Tuning a nanobody against an archaeal rhodanese-like protein

The target was a rhodanese-like domain-containing protein from Candidatus Woesearchaeota archaeon: MKFITAEELAKSGKNDVLMLDIRDDGKFSASTVPGSINIDVYSDIKQGNYEKVRQKLSVLPKAKEIITICNAGITAQPASLILESMGYRTKVLEDGMIGWNELSLQFRQKDVS

The starting nanobody, numbered sequentially along its chain, was: QVQLVESGGGLVQAGGSLRLSCAASGRTDSIFQLGWFRQAPGKERDIVAAILVAIEFAYYADSVKGRFTISRDNAKNTVYLQMNSLKPEDTAVYYCNAILLDLVRDELVQSWGQGTQVTVSS

A model of the two together, with the target as the first chain:
């Protein structure tokens, strides 16, 4: 898997990618990268239940590159490797939602004008 | 906690080979992913190769495909990086990396080795 920074993702044309938030519904609903879909595989990865992960993620389109998103960009790495073993192209959002939220705060401060 | 110790770095001529080793100790049964990153002078640390332990799936960066091979010895809790056809641009500090379950936090965390220098001369 490759990595993408929050800044790079914010600048990209998001039509060519599918942003996948792998966290639980509560975390997704509280804050996510705009345009993300949510498929909660976080607990399945921690439990080593990779068959369940593959089952849940098998619905994803192969034509798009999948950007995996978690809180810190750590759990998204095994998720991306599982996806790549299934034939998907993936990138991990570097620093996850922590990095995204820090960038978003910077843009809010600049946009006060 | 997991401790990672790299070995096998050194100075080699372009076109040569090296084999890096990373011995894992401690709570090695909690490891989900093992890999190698590298950091060249003045550059950010980049992924080189990784292996997902349970399914033994290996990922390689485009710059090393066909030249490098990651492998694992399950009995010894050791991951290897066989580096063939080395180029000067492969010069970097190579770091072993593990992703493991921290049972106290109930979350996945990373552990890093101290790094081993690989220098490829022309």
């Amino acid at each position: 898997m490759k990595f993408i920074t929050a800044e790079e993702l914010a600048k990209s044309g998001k039509n060519d990618v599918l942003m996948l938030d792998i966290r639980d519904d509560g975390k997704f609903s509280a804050s996510t990268v705009p345009g993300s879909i949510n498929i909660d595989v976080y607990s399945d990865i921690k439990q080593g239940n990779y068959e369940k992960v593959r089952q849940k993620l098998s619905v994803l389109p192969k034509a798009k590159e999948i950007i995996t998103i978690c809180n810190a960009g750590i759990t998204a790495q095994p998720a991306s490797l599982i996806l790549e073993s299934m034939g998907y192209r993936t990138k991990v959002l570097e620093d996850g939602m922590i990095g995204w939220n820090e960038l978003s705060l910077q843009f809010r401060q600049k946009d006060v004008s | 906690q997991v401790q990672l110790v790299e070995s096998g770095g050194g100075l080699v001529q372009a076109g040569g080979s090296l084999r890096l080793s990373c011995a894992a100790s401690g709570r090695t049964d909690s490891i989900f992913q093992l890999g190698w990153f590298r950091q060249a002078p003045g550059k950010e640390r980049d992924i080189v190769a990784a292996i997902l332990v349970a399914i033994e799936f290996a990922y390689y960066a485009d710059s090393v495909k066909g030249r490098f091979t990651i492998s694992r010895d399950n009995a010894k809790n050791t991951v290897y990086l066989q580096m063939n056809s080395l180029k000067p641009e492969d010069t970097a500090v190579y770091y072993c990396n593990a992703i493991l379950l921290d049972l106290v936090r109930d979350e996945l965390v990373q552990s890093w080795g101290q790094g081993t220098q690989v220098t490829v001369s022309s």

Nothing here was measured; all structures and binding effects are computational predictions.

The first trial changed the binder's CDR1. Under Gln33Ala, predicted binding to the target was far worse. Gln33 had hydrogen-bonded to target Gln77 and rested against target Leu81. Alanine, too short for that reach and unable to make the bond, only grazed Leu81. The starting design remained the incumbent.

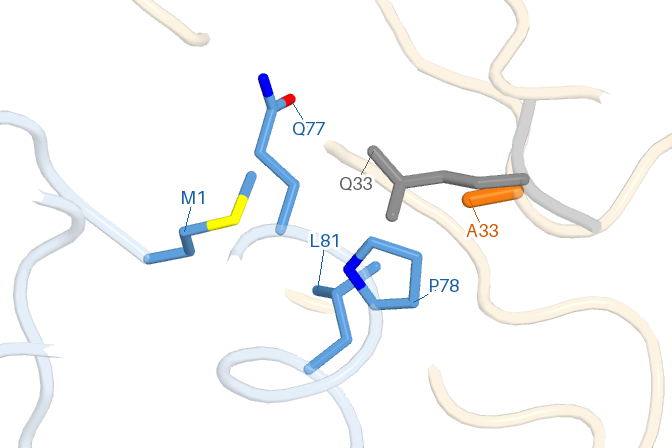
Gln33Ala, with the old side chain in gray, the new one in orange, and target Met1, Gln77, Pro78 and Leu81 in blue. In every panel, a dashed line is a polar contact in that particular model; the discussion ignores those that don't recur across predictions.

There was reason to expect that Leu52Ile + Tyr59Asp + Leu101Ile + Asp106Tyr made binding much weaker. The variant could not be placed reliably on the target. It altered Leu52, which nestled among target Tyr50, Pro78, Leu81 and Ile82, and removed both the Tyr59 ring from target Met1 and the Asp106 salt bridge to target Lys46. Any of these could have mattered.

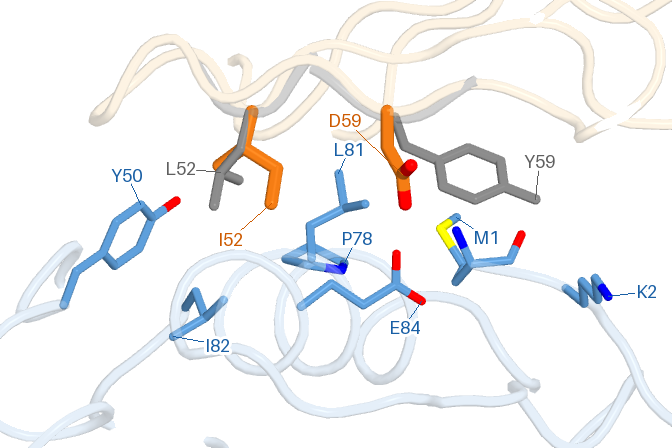
Leu52Ile and Tyr59Asp laid onto the earlier pose, near target Met1, Tyr50, Leu81 and Glu84.

Following Tyr59Met, the binder was predicted to bind more weakly. Methionine kept this CDR2 position in contact with target Met1, Leu81 and Glu84 but lost the hydrogen bond to the Met1 backbone. That bond may have contributed, as may the difference between a flat, rigid ring and a flexible chain.

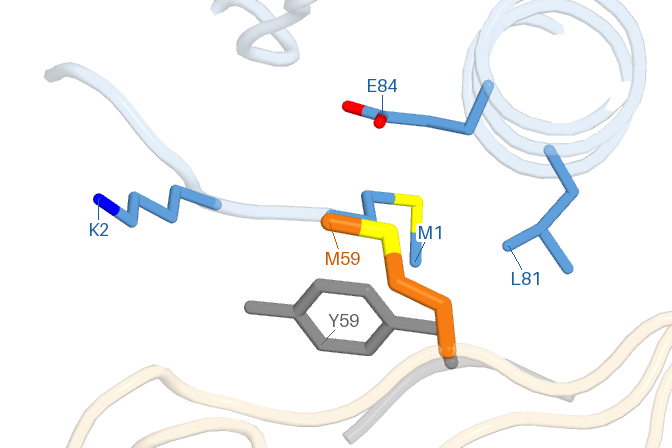
Tyr59Met beside target Met1, Lys2, Leu81 and Glu84.

One would expect the Phe32Ala + Ala50Ser + Leu52Tyr + Asp106Ile variant to bind far more weakly than the incumbent. No dependable binding mode emerged. The mutations stripped away a ring that lay against target Lys46 and Tyr50, enlarged binder residue 52 and removed the salt bridge to Lys46, and their effects could not be separated.

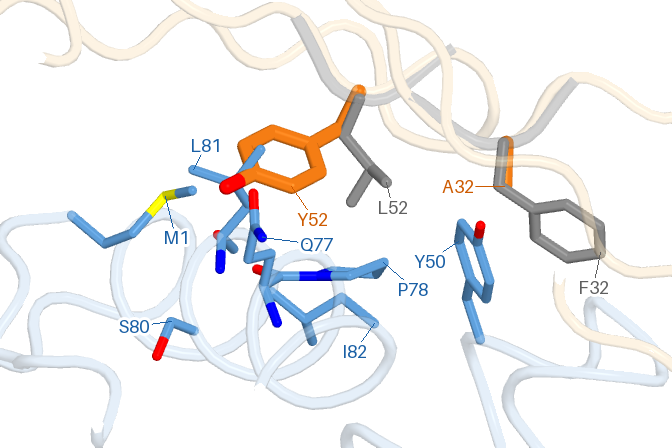
Leu52Tyr and Phe32Ala laid onto the earlier pose, near target Tyr50, Pro78, Leu81 and Ile82.

Predicted binding after Leu108Trp was much weaker. In CDR3, Leu108 had touched target Lys46 and Thr75. Tryptophan also reached target Tyr42, Ile45 and Ile74 and hydrogen-bonded to Tyr42 and Thr75. Elsewhere, however, binder Phe57 lost target Leu81 and Glu84, and binder Ile47 lost target Phe3. The bulky ring may have shifted the whole nanobody.

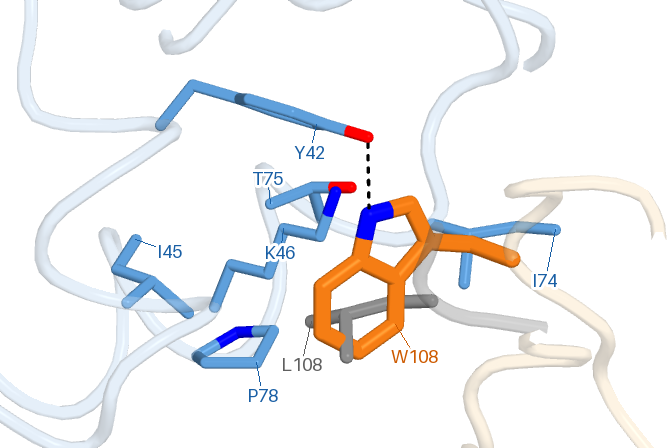
Leu108Trp among target Tyr42, Ile45, Lys46, Ile74 and Thr75.

With Phe57Tyr + Leu103Glu applied, binding was predicted to be enhanced, and both mutations entered the incumbent. Tyr57 covered target Leu81, Glu84 and Ser85 as phenylalanine had, while binder residue 103 made no lasting contact in either form. Binder Tyr59 even lost its bond to target Met1 and its contact with Leu81, so the contacts did not explain the gain.

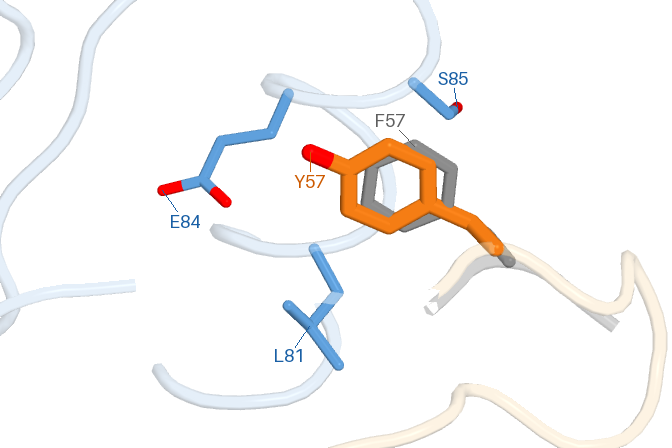
Phe57Tyr against target Leu81, Glu84 and Ser85.

Under Gln33Met + Gln110Arg, modelled binding was worse. Met33 touched target Met1, Gln77 and Leu81 but gave up the hydrogen bond to Gln77. Arg110 formed its own bond to Gln77 while staying against target Ile74. Perhaps that was a poor substitute for the original bond, though the arginine could have carried a cost of its own.

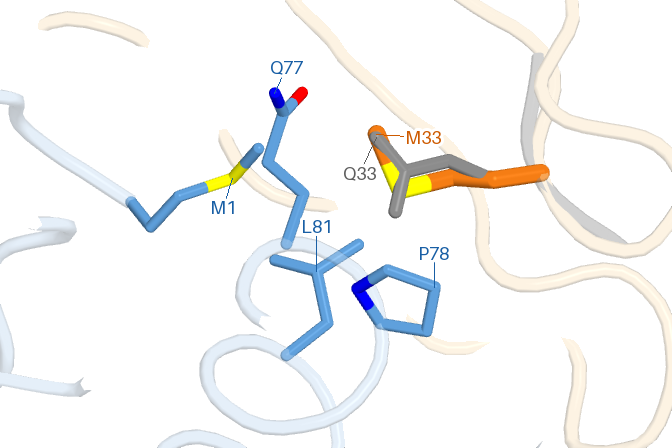
Gln33Met near target Met1, Gln77, Pro78 and Leu81.

There was reason to expect that Tyr57Leu weakened binding greatly. Where tyrosine had spanned target Leu81, Glu84 and Ser85, leucine kept only Ser85, and the bond from binder Gln33 to target Gln77 also disappeared. This stretch of target helix seemed better served by a broad ring than by a branched aliphatic side chain.

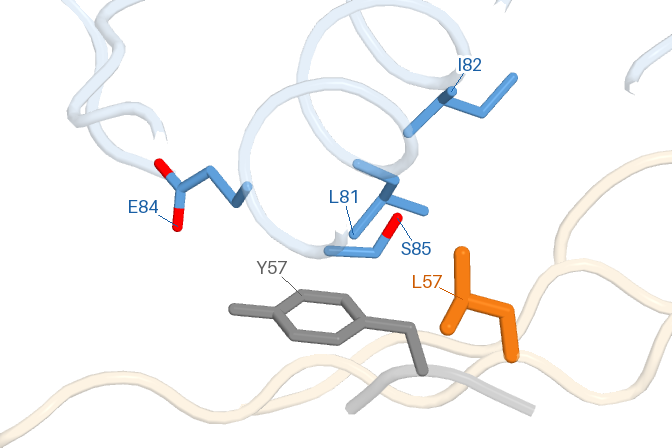
Tyr57Leu beside target Leu81, Ile82, Glu84 and Ser85.

Following Leu52Glu + Tyr57Phe + Tyr59Val + Leu108Trp, the binder was expected to bind much more weakly. Its position on the target was uncertain. Glu52 would bring a charge into the hydrophobic patch around target Pro78 and Leu81, Val59 lacked the ring that met target Met1, and Trp108 had already fared poorly alone. No single cause could be assigned.

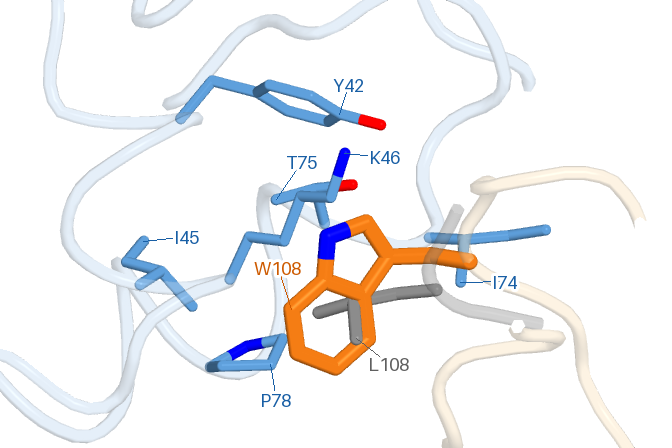
Leu108Trp near target Tyr42, Ile45, Lys46 and Thr75.

One would expect the Leu108Tyr variant to bind far more weakly than the incumbent. Tyrosine spread over target Tyr42, Ile45, Lys46 and Thr75 and hydrogen-bonded to the Lys46 backbone, while binder Asp106 lost its own backbone bond to Lys46. As with tryptophan, a large ring here apparently gained contacts at the expense of the existing fit.

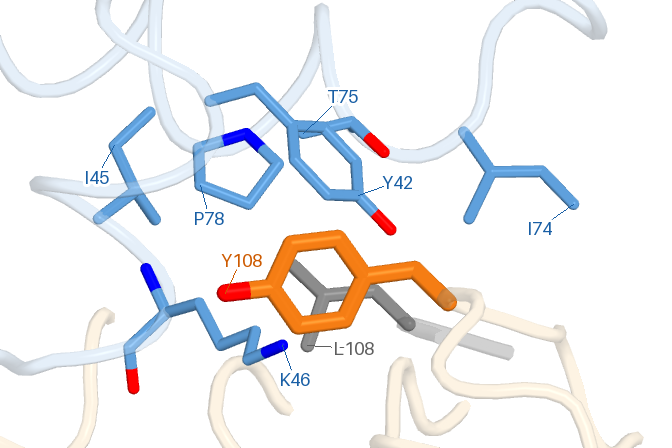
Leu108Tyr among target Tyr42, Ile45, Lys46 and Thr75.

Computed binding after Ala54Val + Tyr59Phe + Asp106Val + Glu107Asp was much weaker. Val54 stayed against target Tyr50, Phe59 touched target Met1, Leu81 and Glu84, and Asp107 gained a hydrogen bond to target Tyr42. Val106 kept the backbone bond to target Lys46 but could not form the salt bridge. That lost charge pair was a plausible cause, although it was not tested alone.

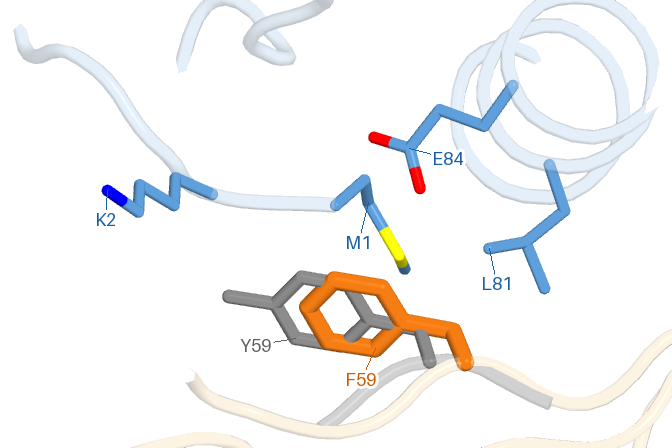
Tyr59Phe beside target Met1, Lys2, Leu81 and Glu84.

With Phe32His applied, binding was predicted to be enhanced, and this variant became the incumbent. Phenylalanine had simply leaned on target Lys46 and Tyr50, whereas histidine hydrogen-bonded to the backbone of target Ile45 and Lys46. Binder Ile55 also came into contact with Tyr50. Backbone carbonyls near the end of a helix often lack partners, which probably made a polar ring the better match.

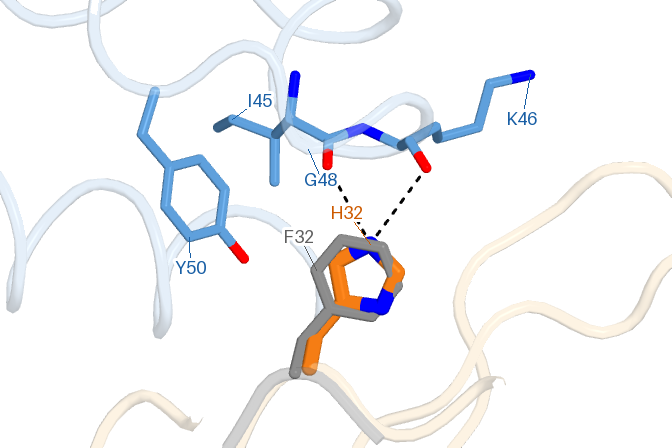
Phe32His near target Ile45, Lys46, Gly48 and Tyr50.

Under Ala54Lys + Ala58Pro + Leu100Phe + Glu107Ala, predicted binding was better, and all four mutations joined the incumbent. Lys54 kept alanine's contact with target Tyr50 and reached on to hydrogen-bond with the backbone of target Gly48. Binder Tyr57 gained a bond to the backbone of target Glu84. Pro58 and Phe100 had no consistent contacts, and Ala107, like the glutamate before it, only brushed target Tyr42 and Lys46. Lysine offered the most visible explanation, but the gain belonged to the set.

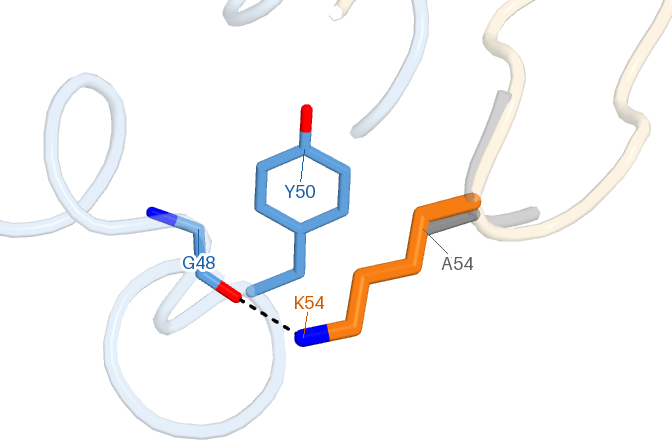
Ala54Lys beside target Gly48 and Tyr50.

There was reason to expect that His32Glu + Leu52Val + Lys54Gln + Tyr57Trp made binding far weaker. In the incumbent, His32 bonded to target Tyr50 and the Lys46 backbone; glutamate, which cannot normally donate a hydrogen bond to a carbonyl, kept only Tyr50. On the target's side, Ile82 lost contact with the shorter Val52, Gly48 lost its bond from residue 54, and Leu81 and the Glu84 backbone lost their links to residue 57. The losses may well have added up.

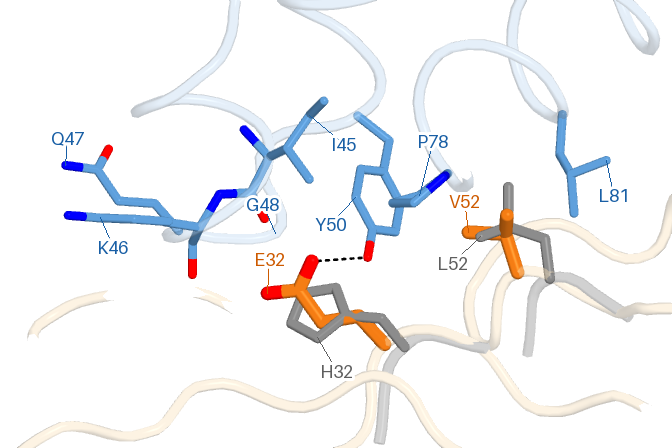
His32Glu and Leu52Val near target Lys46, Tyr50, Pro78 and Leu81.

Following His32Gln + Val109Leu, the binder was predicted to bind about as strongly as before, and the incumbent stayed. Gln32 hydrogen-bonded to target Tyr50 and the backbone of target Ile45 and Lys46, while Leu109, like valine, only skimmed target Ile74. This suggested that a hydrogen-bond donor mattered more at binder position 32 than a ring did.

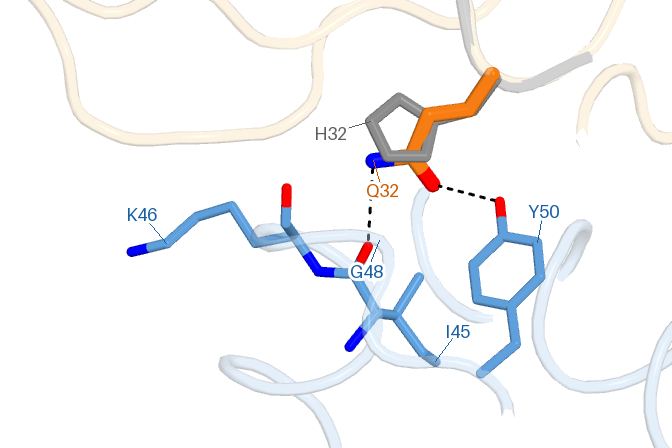
His32Gln near target Ile45, Lys46, Gly48 and Tyr50.

One would expect the Ile51Pro + Lys54His + Leu108Ile + Gln110Leu variant to bind far more weakly than the incumbent. It yielded no trustworthy complex. Proline may have distorted the strand leading into binder Leu52, and the other mutations altered side chains that met target Gly48, Lys46, Thr75 and Ile74. Their individual effects remained unknown.

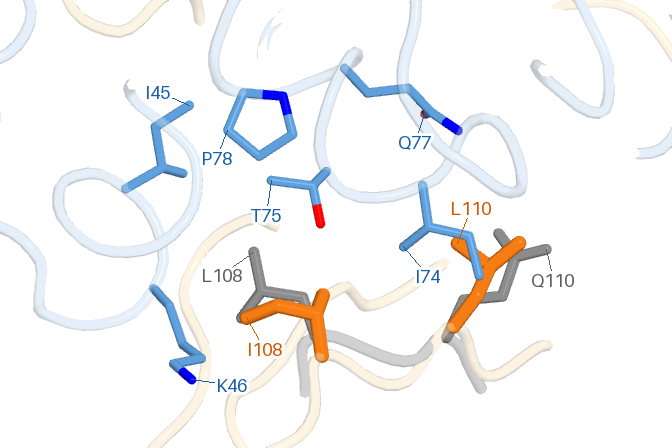
Leu108Ile and Gln110Leu laid onto the earlier pose, near target Lys46, Ile74, Thr75 and Gln77.

Modelled binding after Leu52Trp was much weaker. Tryptophan touched target Tyr50, Pro78, Leu81 and Ile82 just as leucine had. However, binder Gln33 lost its bond to target Gln77, binder Lys54 its bond to target Gly48, and binder Ile47 its contact with target Phe3. The larger side chain probably kept its neighbors from settling into place.

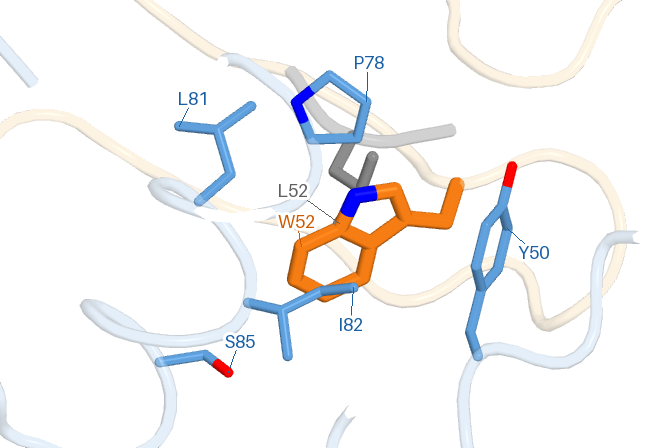
Leu52Trp among target Tyr50, Pro78, Leu81 and Ile82.

With Tyr59Phe applied, predicted binding was roughly maintained, and the incumbent was kept. Phenylalanine preserved the contacts with target Met1 and Leu81 and added target Lys2. The hydroxyl thus looked dispensable in this design, which, alongside the earlier methionine result, pointed to the ring as the useful part.

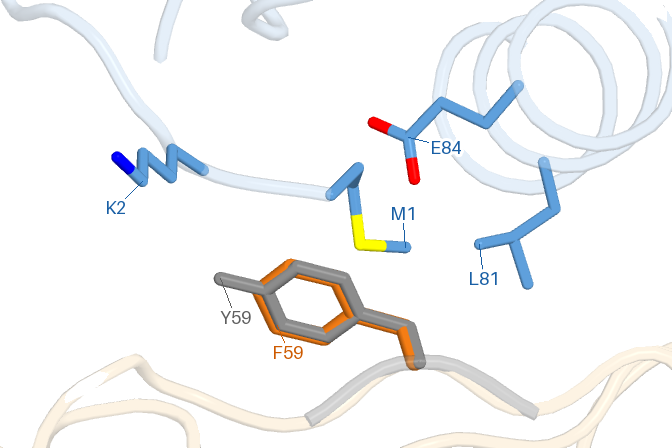
Tyr59Phe beside target Met1, Lys2, Leu81 and Glu84.

The best design overall carried Phe32His + Ala54Lys + Phe57Tyr + Ala58Pro + Leu100Phe + Leu103Glu + Glu107Ala. It had a confidently modelled interface and was predicted to bind far better than the starting nanobody.

Its sequence was: QVQLVESGGGLVQAGGSLRLSCAASGRTDSIHQLGWFRQAPGKERDIVAAILVKIEYPYYADSVKGRFTISRDNAKNTVYLQMNSLKPEDTAVYYCNAIFLDEVRDALVQSWGQGTQVTVSS

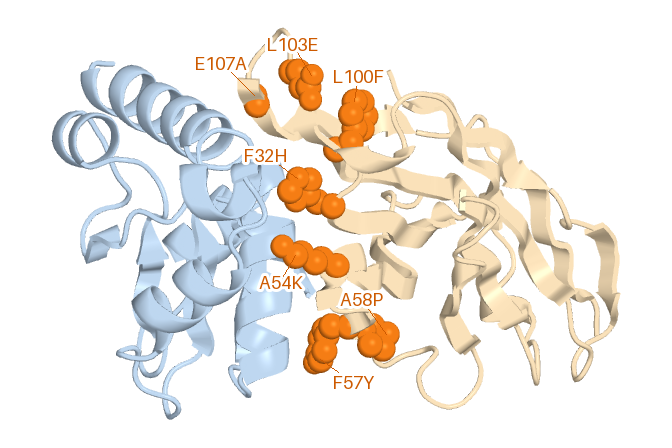
The whole final complex, with the target in pale blue, the binder in pale orange and the side chains that differ from the start as orange spheres.

For this target, the predictions favor a snug hydrophobic center ringed by hydrogen bonds. On the binder, that means leucine at 52 against target Tyr50, Pro78, Leu81 and Ile82, and leucine at 108 against target Lys46 and Thr75. Aromatic rings suit binder position 57, where tyrosine covered target Leu81, Glu84 and Ser85, and position 59, where tyrosine or phenylalanine met target Met1. Binder Ile99 against target Ile74, Gln77 and Pro78, framework Phe37 and Ile47 against target Phe3, and the Asp62 salt bridge to target Lys2 were also part of the interface but were never varied.

Among the binder's polar residues, the predictions favor a donor such as histidine or glutamine at 32 for the target backbone around Lys46, and glutamine at 33 for target Gln77. Lys54 reaching target Gly48 and Asp106 pairing with target Lys46 also look worth keeping, though both were changed only alongside other mutations. The predictions argue against large aromatics at 52 or 108, against trading the rings at 57 and 59 for aliphatic chains, and against trimming Gln33. Extra contacts at one position were a poor guide when they came with lost contacts elsewhere.